The binding site on this peptidase from Betaproteobacteria posed a mixed chemical problem. A helix lined with aspartates lay beside strands and further helices rich in aromatic and aliphatic side chains. A binder therefore had to cover nonpolar surface while leaving nearby carboxylates, amides and backbone groups with either water or a suitable partner.

Target sequence: MTKDEVIAATRDWLEKAVIGLNLCPFAKAVYVKEQVRYVVSEATHLDGYLEDIDREIEFLAAADPQQTDTTLIMHASLLEDFLDFNDVLDLVDDAVTEHGHEGVLQVAAFHPLWQFADTEPDDIGNFTNRAPFPTIHLLREASVTRAVDAFPEAESIYERNIDTLEKLGLDGWRALGLPVGLRTPSSSKS

Starting minibinder, 63 residues: MTEKERQEKRAIRRARKYLGFPPDMSDEEILEILKEFGPSVIRLLYYGFSVWDLIYLRALLRR

Modelled complex:
């Protein structure tokens, strides 16, 4: 897939799932103001991927928050395995600290095969965090603090999102028509 | 090291980075606090989290 196709798929997921199902009450404002930076890594190995992430950490730290509030870093082919992706998150956490931005920048993530512990892969509650591609989400501590302070239901958001997906069901999820990203099991020839 | 011990060690490390515990609080104290909120908190810290999971964790632990 081209970079433009990866970005278009990610934006479609943001509109239809994240905003459309109200998974993140903050997302619409940032999205509409065009404050999301979209980055597609073309690295072929982990070292190059981490270099791309290092560069984006410094970019966000230096950027005007009104122009770039947050960054999504996608990859179209690496880290297909969710547990491999999860291991990389430690390296990203360490990179933020090594750049001197601990407590200023924060790391979140999405993955097409996201699976919470003690669930089956097809349990619909796992779908709250399933973007079309493995995605590193760099965000600002100030933005998180502001969200927590402004959203009175913040302490229930995890369970509410799972309930939303349970009520939507697998048929409702598929009816969203989201692009199939990297290697979902349902896209195989089974 | 068991998979549970690995999960707990990672969860503690991430809790220190993301949830604002006092720097002199011990790993054992942090773990006890995380366990009081149930297994979902440790699972989120171990498996990574979306932005809304982070907002949830911050709100929950401010109490």
């Amino acid at each position: 897939m081209t970079k433009d196709e990866v970005i278009a798929a990610t934006r479609d997921w943001l509109e239809k799932a994240v905003i459309g199902l109200n998974l993140c009450p903050f997302a619409k404002a940032v999205y509409v103001k065009e404050q999301v930076r979209y980055v597609v890594s073309e690295a072929t190995h982990l070292d190059g991927y981490l270099e791309d992430i290092d560069r984006e950490i410094e970019f966000l730290a230096a950027a005007d928050p009104q122009q770039t509030d947050t960054t999504l870093i996608m990859h179209a082919s690496l880290l297909e395995d969710f547990l491999d992706f999860n291991d990389v998150l430690d390296l990203v956490d360490d990179a933020v600290t090594e750049h001197g931005h601990e407590g200023v920048l924060q790391v979140a993530a999405f993955h097409p095969l996201w699976q919470f512990a003690d669930t089956e892969p097809d349990d619909i509650g796992n779908f709250t965090n399933r973007a079309p591609f493995p995605t590193i989400h760099l965000l600002r501590e100030a933005s998180v603090t502001r969200a927590v302070d402004a959203f009175p239901e913040a302490e229930s958001i995890y369970e509410r999102n799972i309930d939303t997906l349970e009520k939507l069901g697998l048929d409702g999820w598929r009816a969203l028509g989201l692009p199939v990203g990297l290697r979902t099991p349902s896209s195989s020839k089974s | 090291m068991t998979e549970k011990e690995r999960q707990e060690k990672r969860a503690i490390r991430r809790a220190r980075k993301y949830l604002g515990f006092p720097p002199d609080m011990s790993d054992e104290e942090i773990l006890e606090i995380l366990k009081e909120f149930g297994p979902s908190v440790i699972r989120l810290l171990y498996y990574g989290f979306s932005v809304w999971d982070l907002i949830y964790l911050r709100a929950l632990l401010r109490r």

Every structure and binding outcome described here was predicted by computation, and none was measured. In the starting model, the binder's first helix presented basic side chains to target D87, D90, D93 and D94. Its third helix lay against target F116, A117 and Y158, the following loop made a backbone hydrogen bond with target A109, and its fourth helix covered a largely hydrophobic surface. Each step compared one binder substitution with the parent sequence, meaning the best design up to that point.

The first step, S50->L, altered a loop serine that rested against target F110. Predicted binding dropped, and the serine was kept. The variant could not be placed on the target with confidence, so its contacts offered no explanation, although leucine may have been too large for the space.

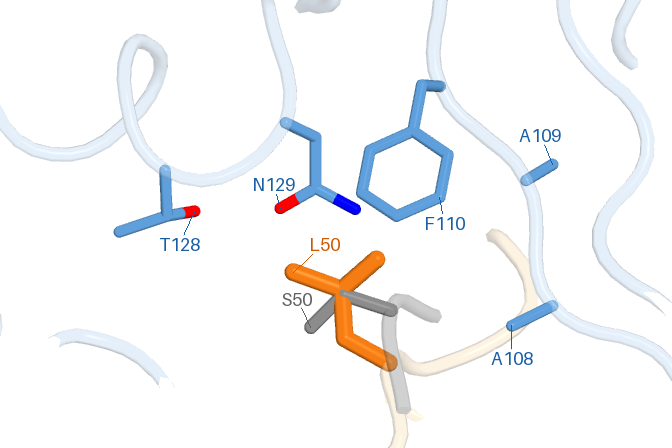
Binder substitution S50->L, with the old side chain in gray, the new one in orange, and target residues including A109, F110 and N129 in blue. Here and below, any dashes link polar atoms that lie close in one sampled model; some don't hold up in repeat predictions, and the text doesn't count them.

S50->W replaced the same serine beside target F110 with a large aromatic residue. With this substitution, the complex was expected to be less stable, and the parent sequence stood. Again no reliable binding geometry emerged. Together, the two results suggested that this loop position had little tolerance for bulky, nonpolar side chains.

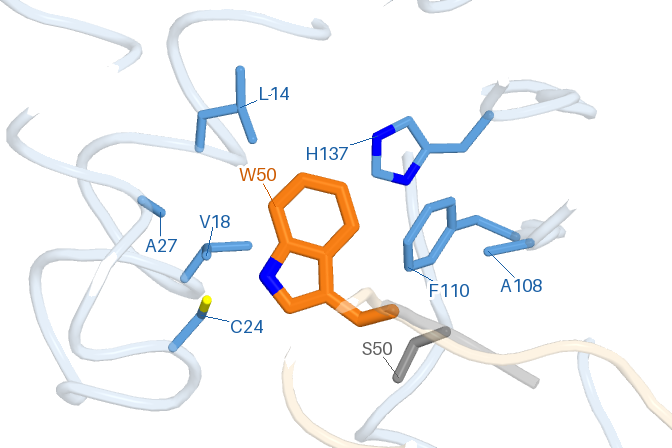
Binder substitution S50->W with target V18, C24, F110 and H137.

F49->L changed the neighboring loop residue, which contacted target A108 and formed the backbone hydrogen bond with target A109. The variant was predicted to bind far more tightly and became the parent sequence. Leucine kept the backbone bond but gave up the A108 contact. Elsewhere, binder K17 gained a backbone hydrogen bond to target Q106, while binder R6, S40 and L54 lost contacts with target D87, Y158 and Q106, respectively. Removing the ring may have let the loop seat more comfortably, but the contacts alone did not account for so large an effect.

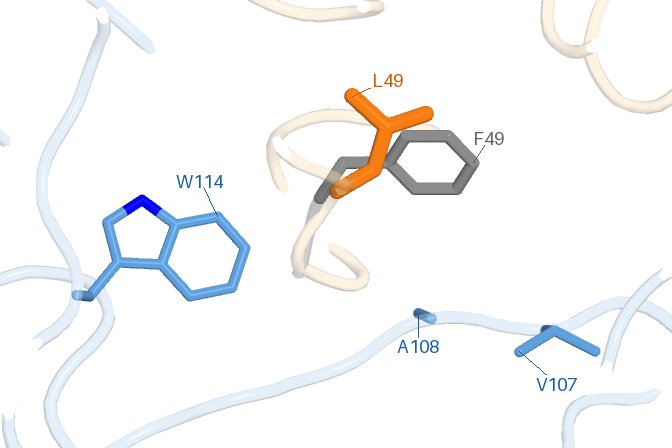
Binder substitution F49->L with target V107, A108 and W114.

Y18->F removed the hydroxyl from a first-helix tyrosine that hydrogen-bonded to target D93 and lay against both D93 and Q106. The substitution was computed to be binding-neutral and was not adopted. Phenylalanine retained only the contact with target Q106, which suggested that the tyrosine's hydrogen bond had brought little net benefit.

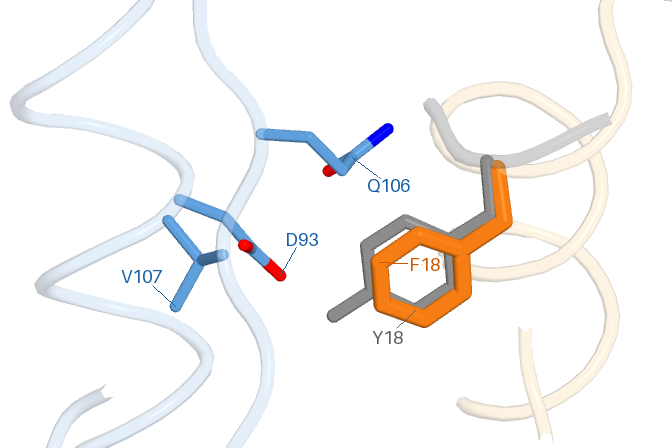
Binder substitution Y18->F with target D93, Q106 and V107.

In the third helix, R43->L replaced an arginine that contacted target A117 and formed a salt bridge with target D118. As a result, predicted affinity fell, and the arginine stayed. Leucine lay against target F116 instead, and several polar contacts shifted elsewhere, including the loss of hydrogen bonding between binder R14 and target N86. The new nonpolar contact probably failed to compensate for the missing charge pair.

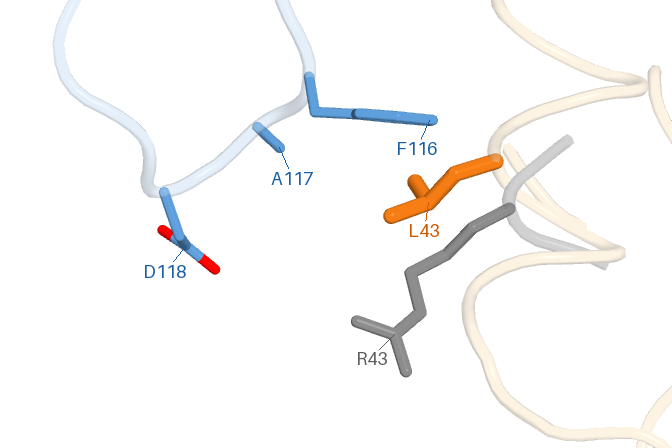
Binder substitution R43->L with target F116, A117 and D118.

Y18->K put a flexible, positively charged side chain in place of the tyrosine that met target D93 and Q106. Modelled binding was better than that of the parent sequence, and the substitution was carried forward alongside F49->L. Lysine formed a salt bridge with target D93 and hydrogen bonds to target Q106 and the backbone of V107. Binder S50 also gained a hydrogen bond to target N129. A slender chain with a polar tip probably reached this cluster of acceptors more easily than a rigid ring did.

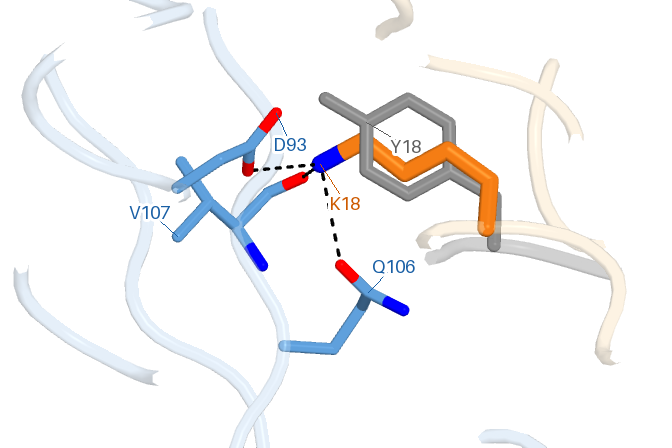
Binder substitution Y18->K with target D93, Q106 and V107.

L49->P introduced proline at the loop position whose backbone bonded to target A109. Predicted binding stayed level, and leucine was retained. The backbone bond survived, while binder R13 gained a salt bridge with target D94 and binder Y47 a contact with target W114. Because proline has no amide hydrogen, position 49 presumably supplied the carbonyl to that backbone bond.

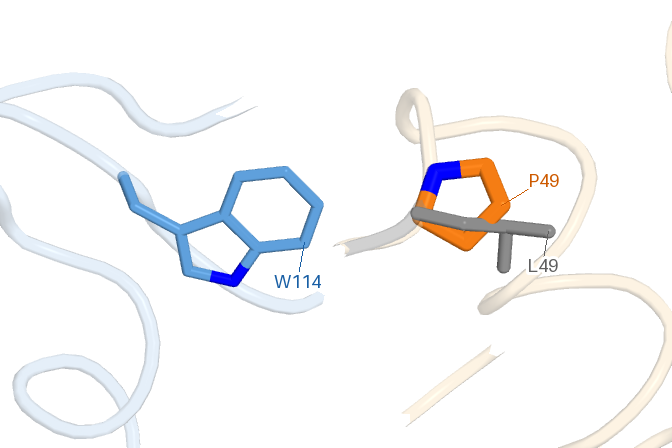
Binder substitution L49->P beside target W114.

In the fourth helix, W52->I shrank a tryptophan that nestled among target V18, L23, C24, F110 and I157 and hydrogen-bonded to target N129. The resulting complex was expected to be as stable as before, so the parent sequence was unchanged. Isoleucine still reached target L23, C24 and I157, and binder S50 and D53 gained packing against target N129 and F116, respectively. A smaller hydrophobic residue apparently filled enough of this pocket.

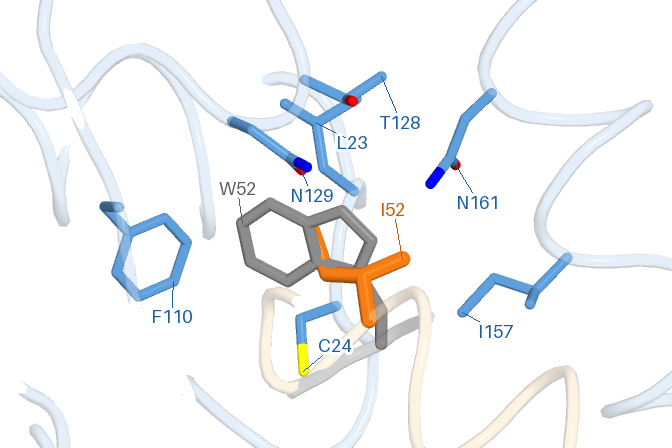
Binder substitution W52->I with target L23, C24, F110, N129 and I157.

K18->Q removed the charge from the residue that linked target D93, Q106 and the V107 backbone. The substitution was predicted to be neutral for binding, and lysine remained. Glutamine lost the salt bridge but touched target Q106 and kept the hydrogen bond to the V107 backbone. The advantage over the aromatic residues thus seemed to lie more in a flexible donor reaching that backbone than in positive charge.

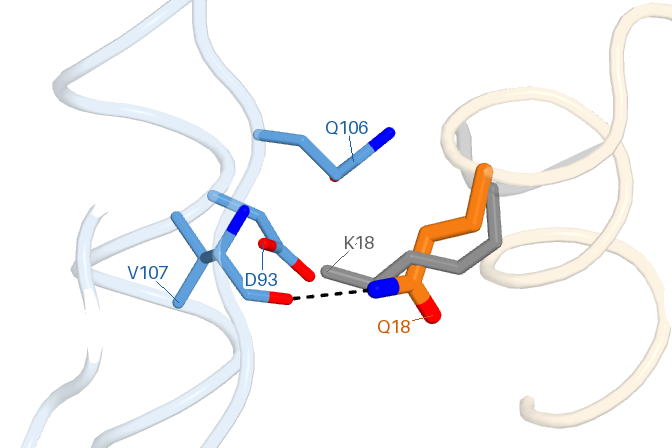
Binder substitution K18->Q with target D93, Q106 and V107.

F37->H changed a second-helix phenylalanine that had no persistent contact with the target. Computed affinity increased as a result, and histidine entered the parent sequence. It made no persistent target contact either, so the interface did not explain the gain. An effect on the binder's own fold or helix positioning was possible but unproven.

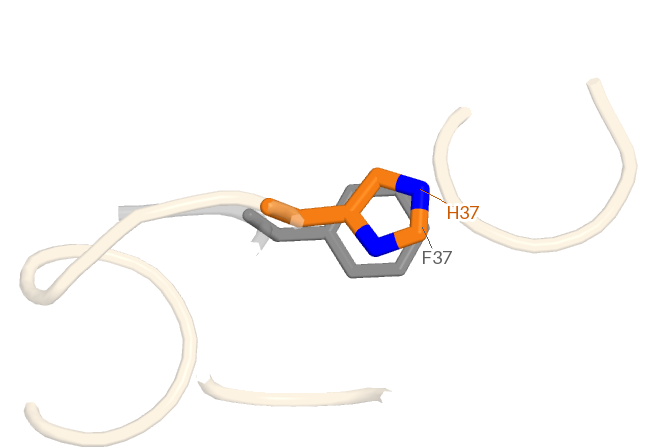
Binder substitution F37->H, with no target residue near enough to be drawn.

S40->E lengthened a third-helix residue that, in the parent sequence, did not consistently touch the target. Predicted binding afterward was on par with that of the parent, and serine was kept. Glutamate hydrogen-bonded to target Y158, but binder Y47 lost contact with target F82 and F116, as did binder Y56 with target I157. The new bond may have been offset by those losses, or simply worth little in competition with water.

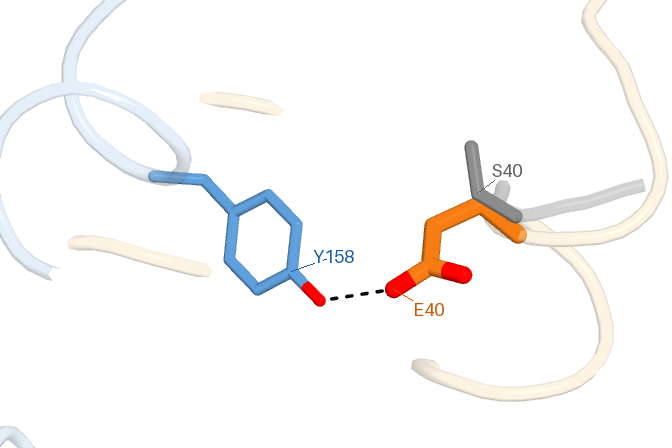
Binder substitution S40->E beside target Y158.

Y47->F took the hydroxyl from a loop tyrosine that lay among target F82, L83, N86, F116 and A117. Modelled binding held steady, and the substitution was not carried forward. Phenylalanine kept the contacts with target L83 and A117, while binder Y56 no longer touched target I157. Neither the hydroxyl nor tyrosine's broader footprint appeared essential.

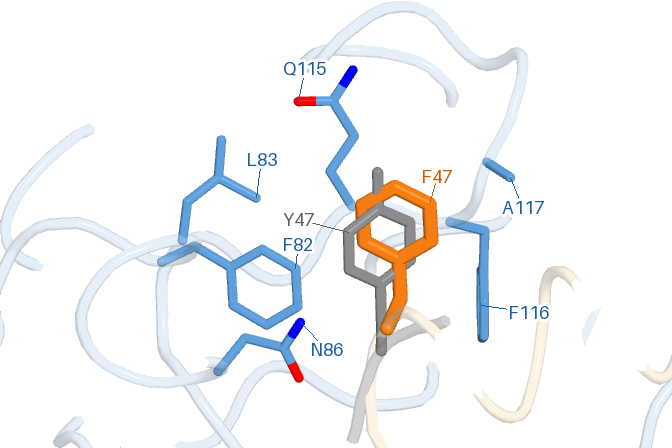
Binder substitution Y47->F with target F82, L83, N86, F116 and A117.

Y56->R replaced a fourth-helix ring that rested on target E155, I157 and Y158. With arginine there, the complex was predicted to be less stable, and tyrosine stayed. Arginine still touched target E155 and Y158 and added a salt bridge with target E159, but it lost I157. Packing also shifted elsewhere, with gains at binder W52 and L54 and losses at binder L44 and Y47. The ring probably suited this partly hydrophobic surface better than a charged group, despite the acidic residues nearby.

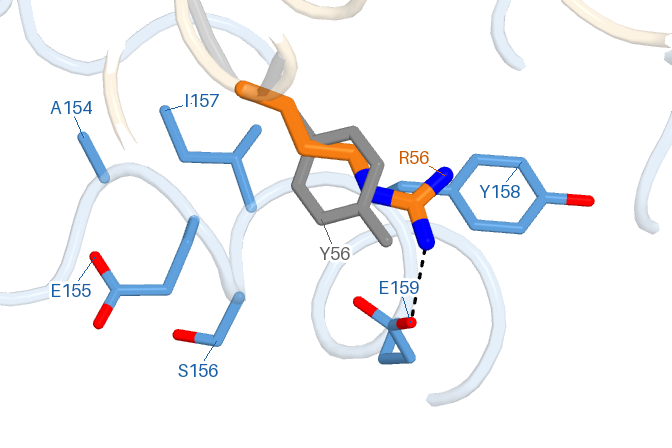
Binder substitution Y56->R with target E155, I157, Y158 and E159.

K17->Y altered a first-helix lysine that touched target D93, paired with D94, hydrogen-bonded to T97 and made a backbone hydrogen bond to Q106. The variant was predicted to bind about as tightly as the parent sequence, which was retained. Tyrosine preserved the contacts with target D93 and Q106, exchanged the D94 salt bridge for a hydrogen bond, and lost T97. A neutral donor seemed an adequate replacement for the charge here.

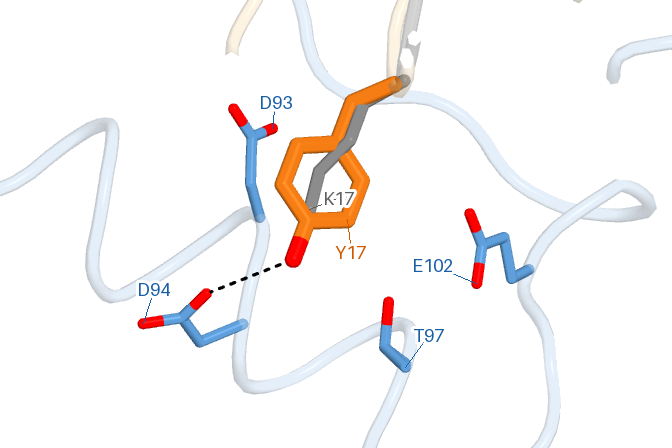
Binder substitution K17->Y with target D93, D94, T97 and E102.

D53->K reversed the charge of a fourth-helix residue that hydrogen-bonded to target N129. The reversal was binding-neutral in the predictions and was not adopted. Lysine hydrogen-bonded to target T128 and N129 and lay against N129 and Y158. Meanwhile, binder W52 lost its bond to target N129, and contacts around binder R43 and Y47 rearranged. The position appeared to accept either charge, perhaps because the target's amide could partner both.

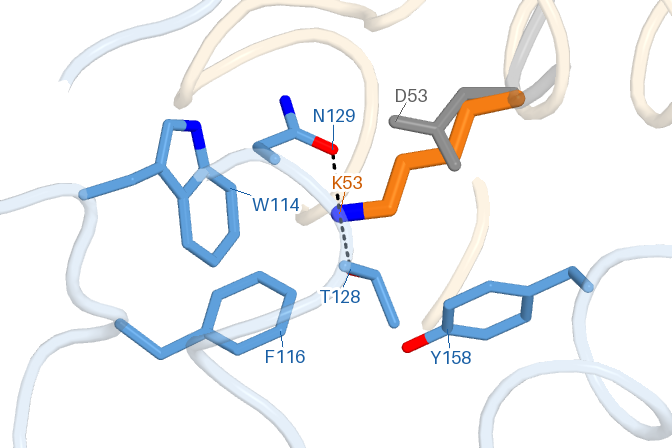
Binder substitution D53->K with target T128, N129 and Y158.

L49->I moved the side-chain branch point of the loop residue bonded to the backbone of target A109. Computed binding matched that of the parent sequence, and leucine was kept. Isoleucine made the same backbone bond, with no changes elsewhere. The similar results for leucine, proline and isoleucine suggested that a compact aliphatic residue suited this position better than phenylalanine, with exact shape mattering little.

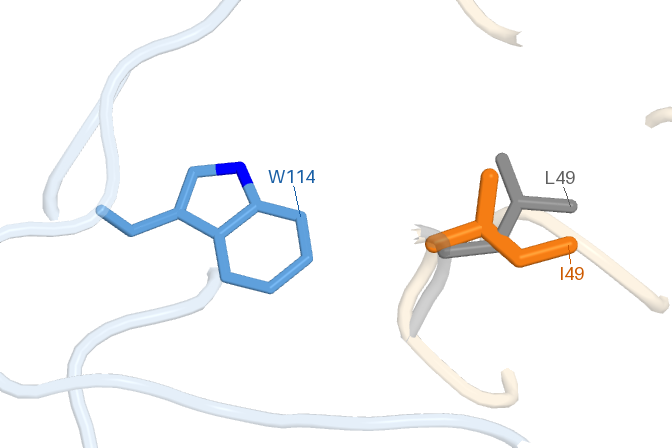
Binder substitution L49->I beside target W114.

R14->L removed a first-helix arginine that formed a salt bridge with target D90 and hydrogen-bonded to the side chain and backbone of target N86. Predicted affinity was neither gained nor lost, and arginine remained. Leucine only grazed target D93. Binder R10, K17 and Y46 also lost polar contacts, while binder W52 gained packing against target W13. The contacts did not readily explain this tolerance, although polar interactions often repay little more than the cost of displacing water.

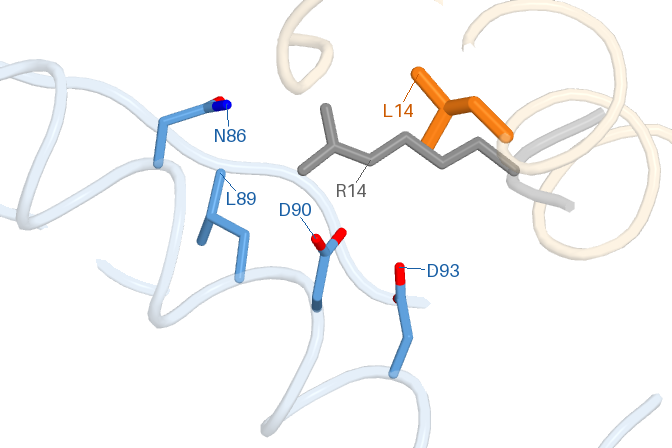
Binder substitution R14->L with target N86, L89, D90 and D93.

V51->S placed a small polar residue at the start of the fourth helix, where valine lay against target H137 and L139. Modelled binding was comparable to that of the parent sequence, and valine was retained. Serine stayed in contact with target L139 and hydrogen-bonded to H137, and binder W52 again reached target W13. The new bond may have compensated for the reduced nonpolar surface.

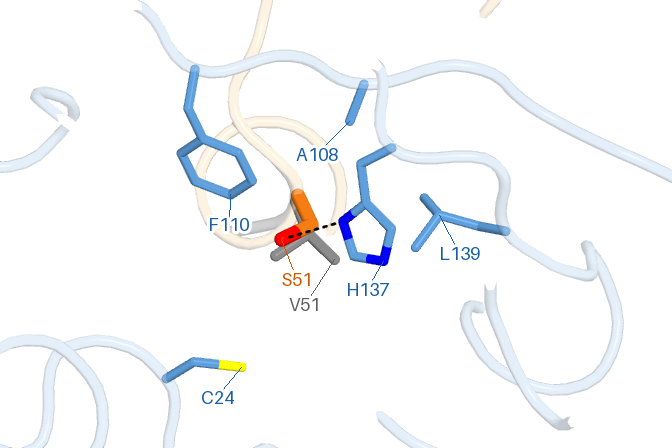
Binder substitution V51->S with target F110, H137 and L139.

The highest-ranked design of the series carried F49->L, Y18->K and F37->H. It was predicted to bind far better than the starting design, and its interface was modelled with confidence.

Final sequence: MTEKERQEKRAIRRARKKLGFPPDMSDEEILEILKEHGPSVIRLLYYGLSVWDLIYLRALLRR

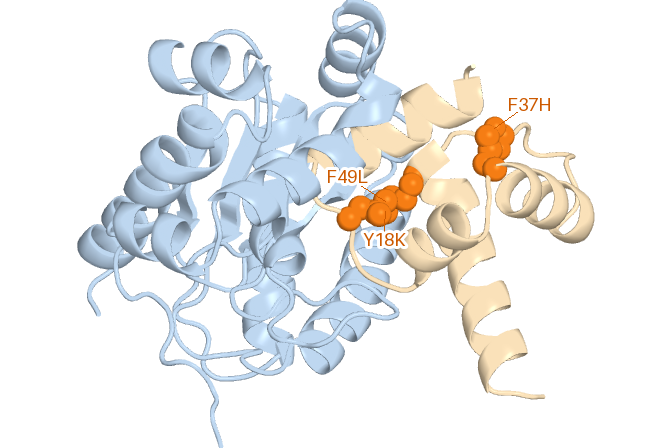
The whole final complex, with the target in pale blue, the binder in pale orange, and the side chains that differ from the start as orange spheres.

Overall, the predictions favored a binder whose central loop fitted closely against the target strand containing A109 and F110. That meant a compact aliphatic residue at binder position 49, with its backbone bond to target A109 intact, and a small serine at position 50. At binder position 18, they favored a flexible hydrogen-bond donor, lysine or glutamine, able to reach the backbone of target V107. They also preferred binder R43 opposite target D118, the ring of binder Y56 against target I157 and Y158, and, for unexplained reasons, histidine over phenylalanine at binder position 37.

Other positions were more permissive when changed singly. Binder position 52 accepted a smaller hydrophobic residue, 47 either aromatic ring tested, 51 a serine, 40 a glutamate and 53 either charge, and neither 14 nor 17 had to be basic. The choices to avoid, according to the predictions, were bulk at binder position 50, aromatic rings at 49 and 18, leucine in place of the charge at 43, and arginine in place of the ring at 56, even though it offered this acidic target another salt bridge.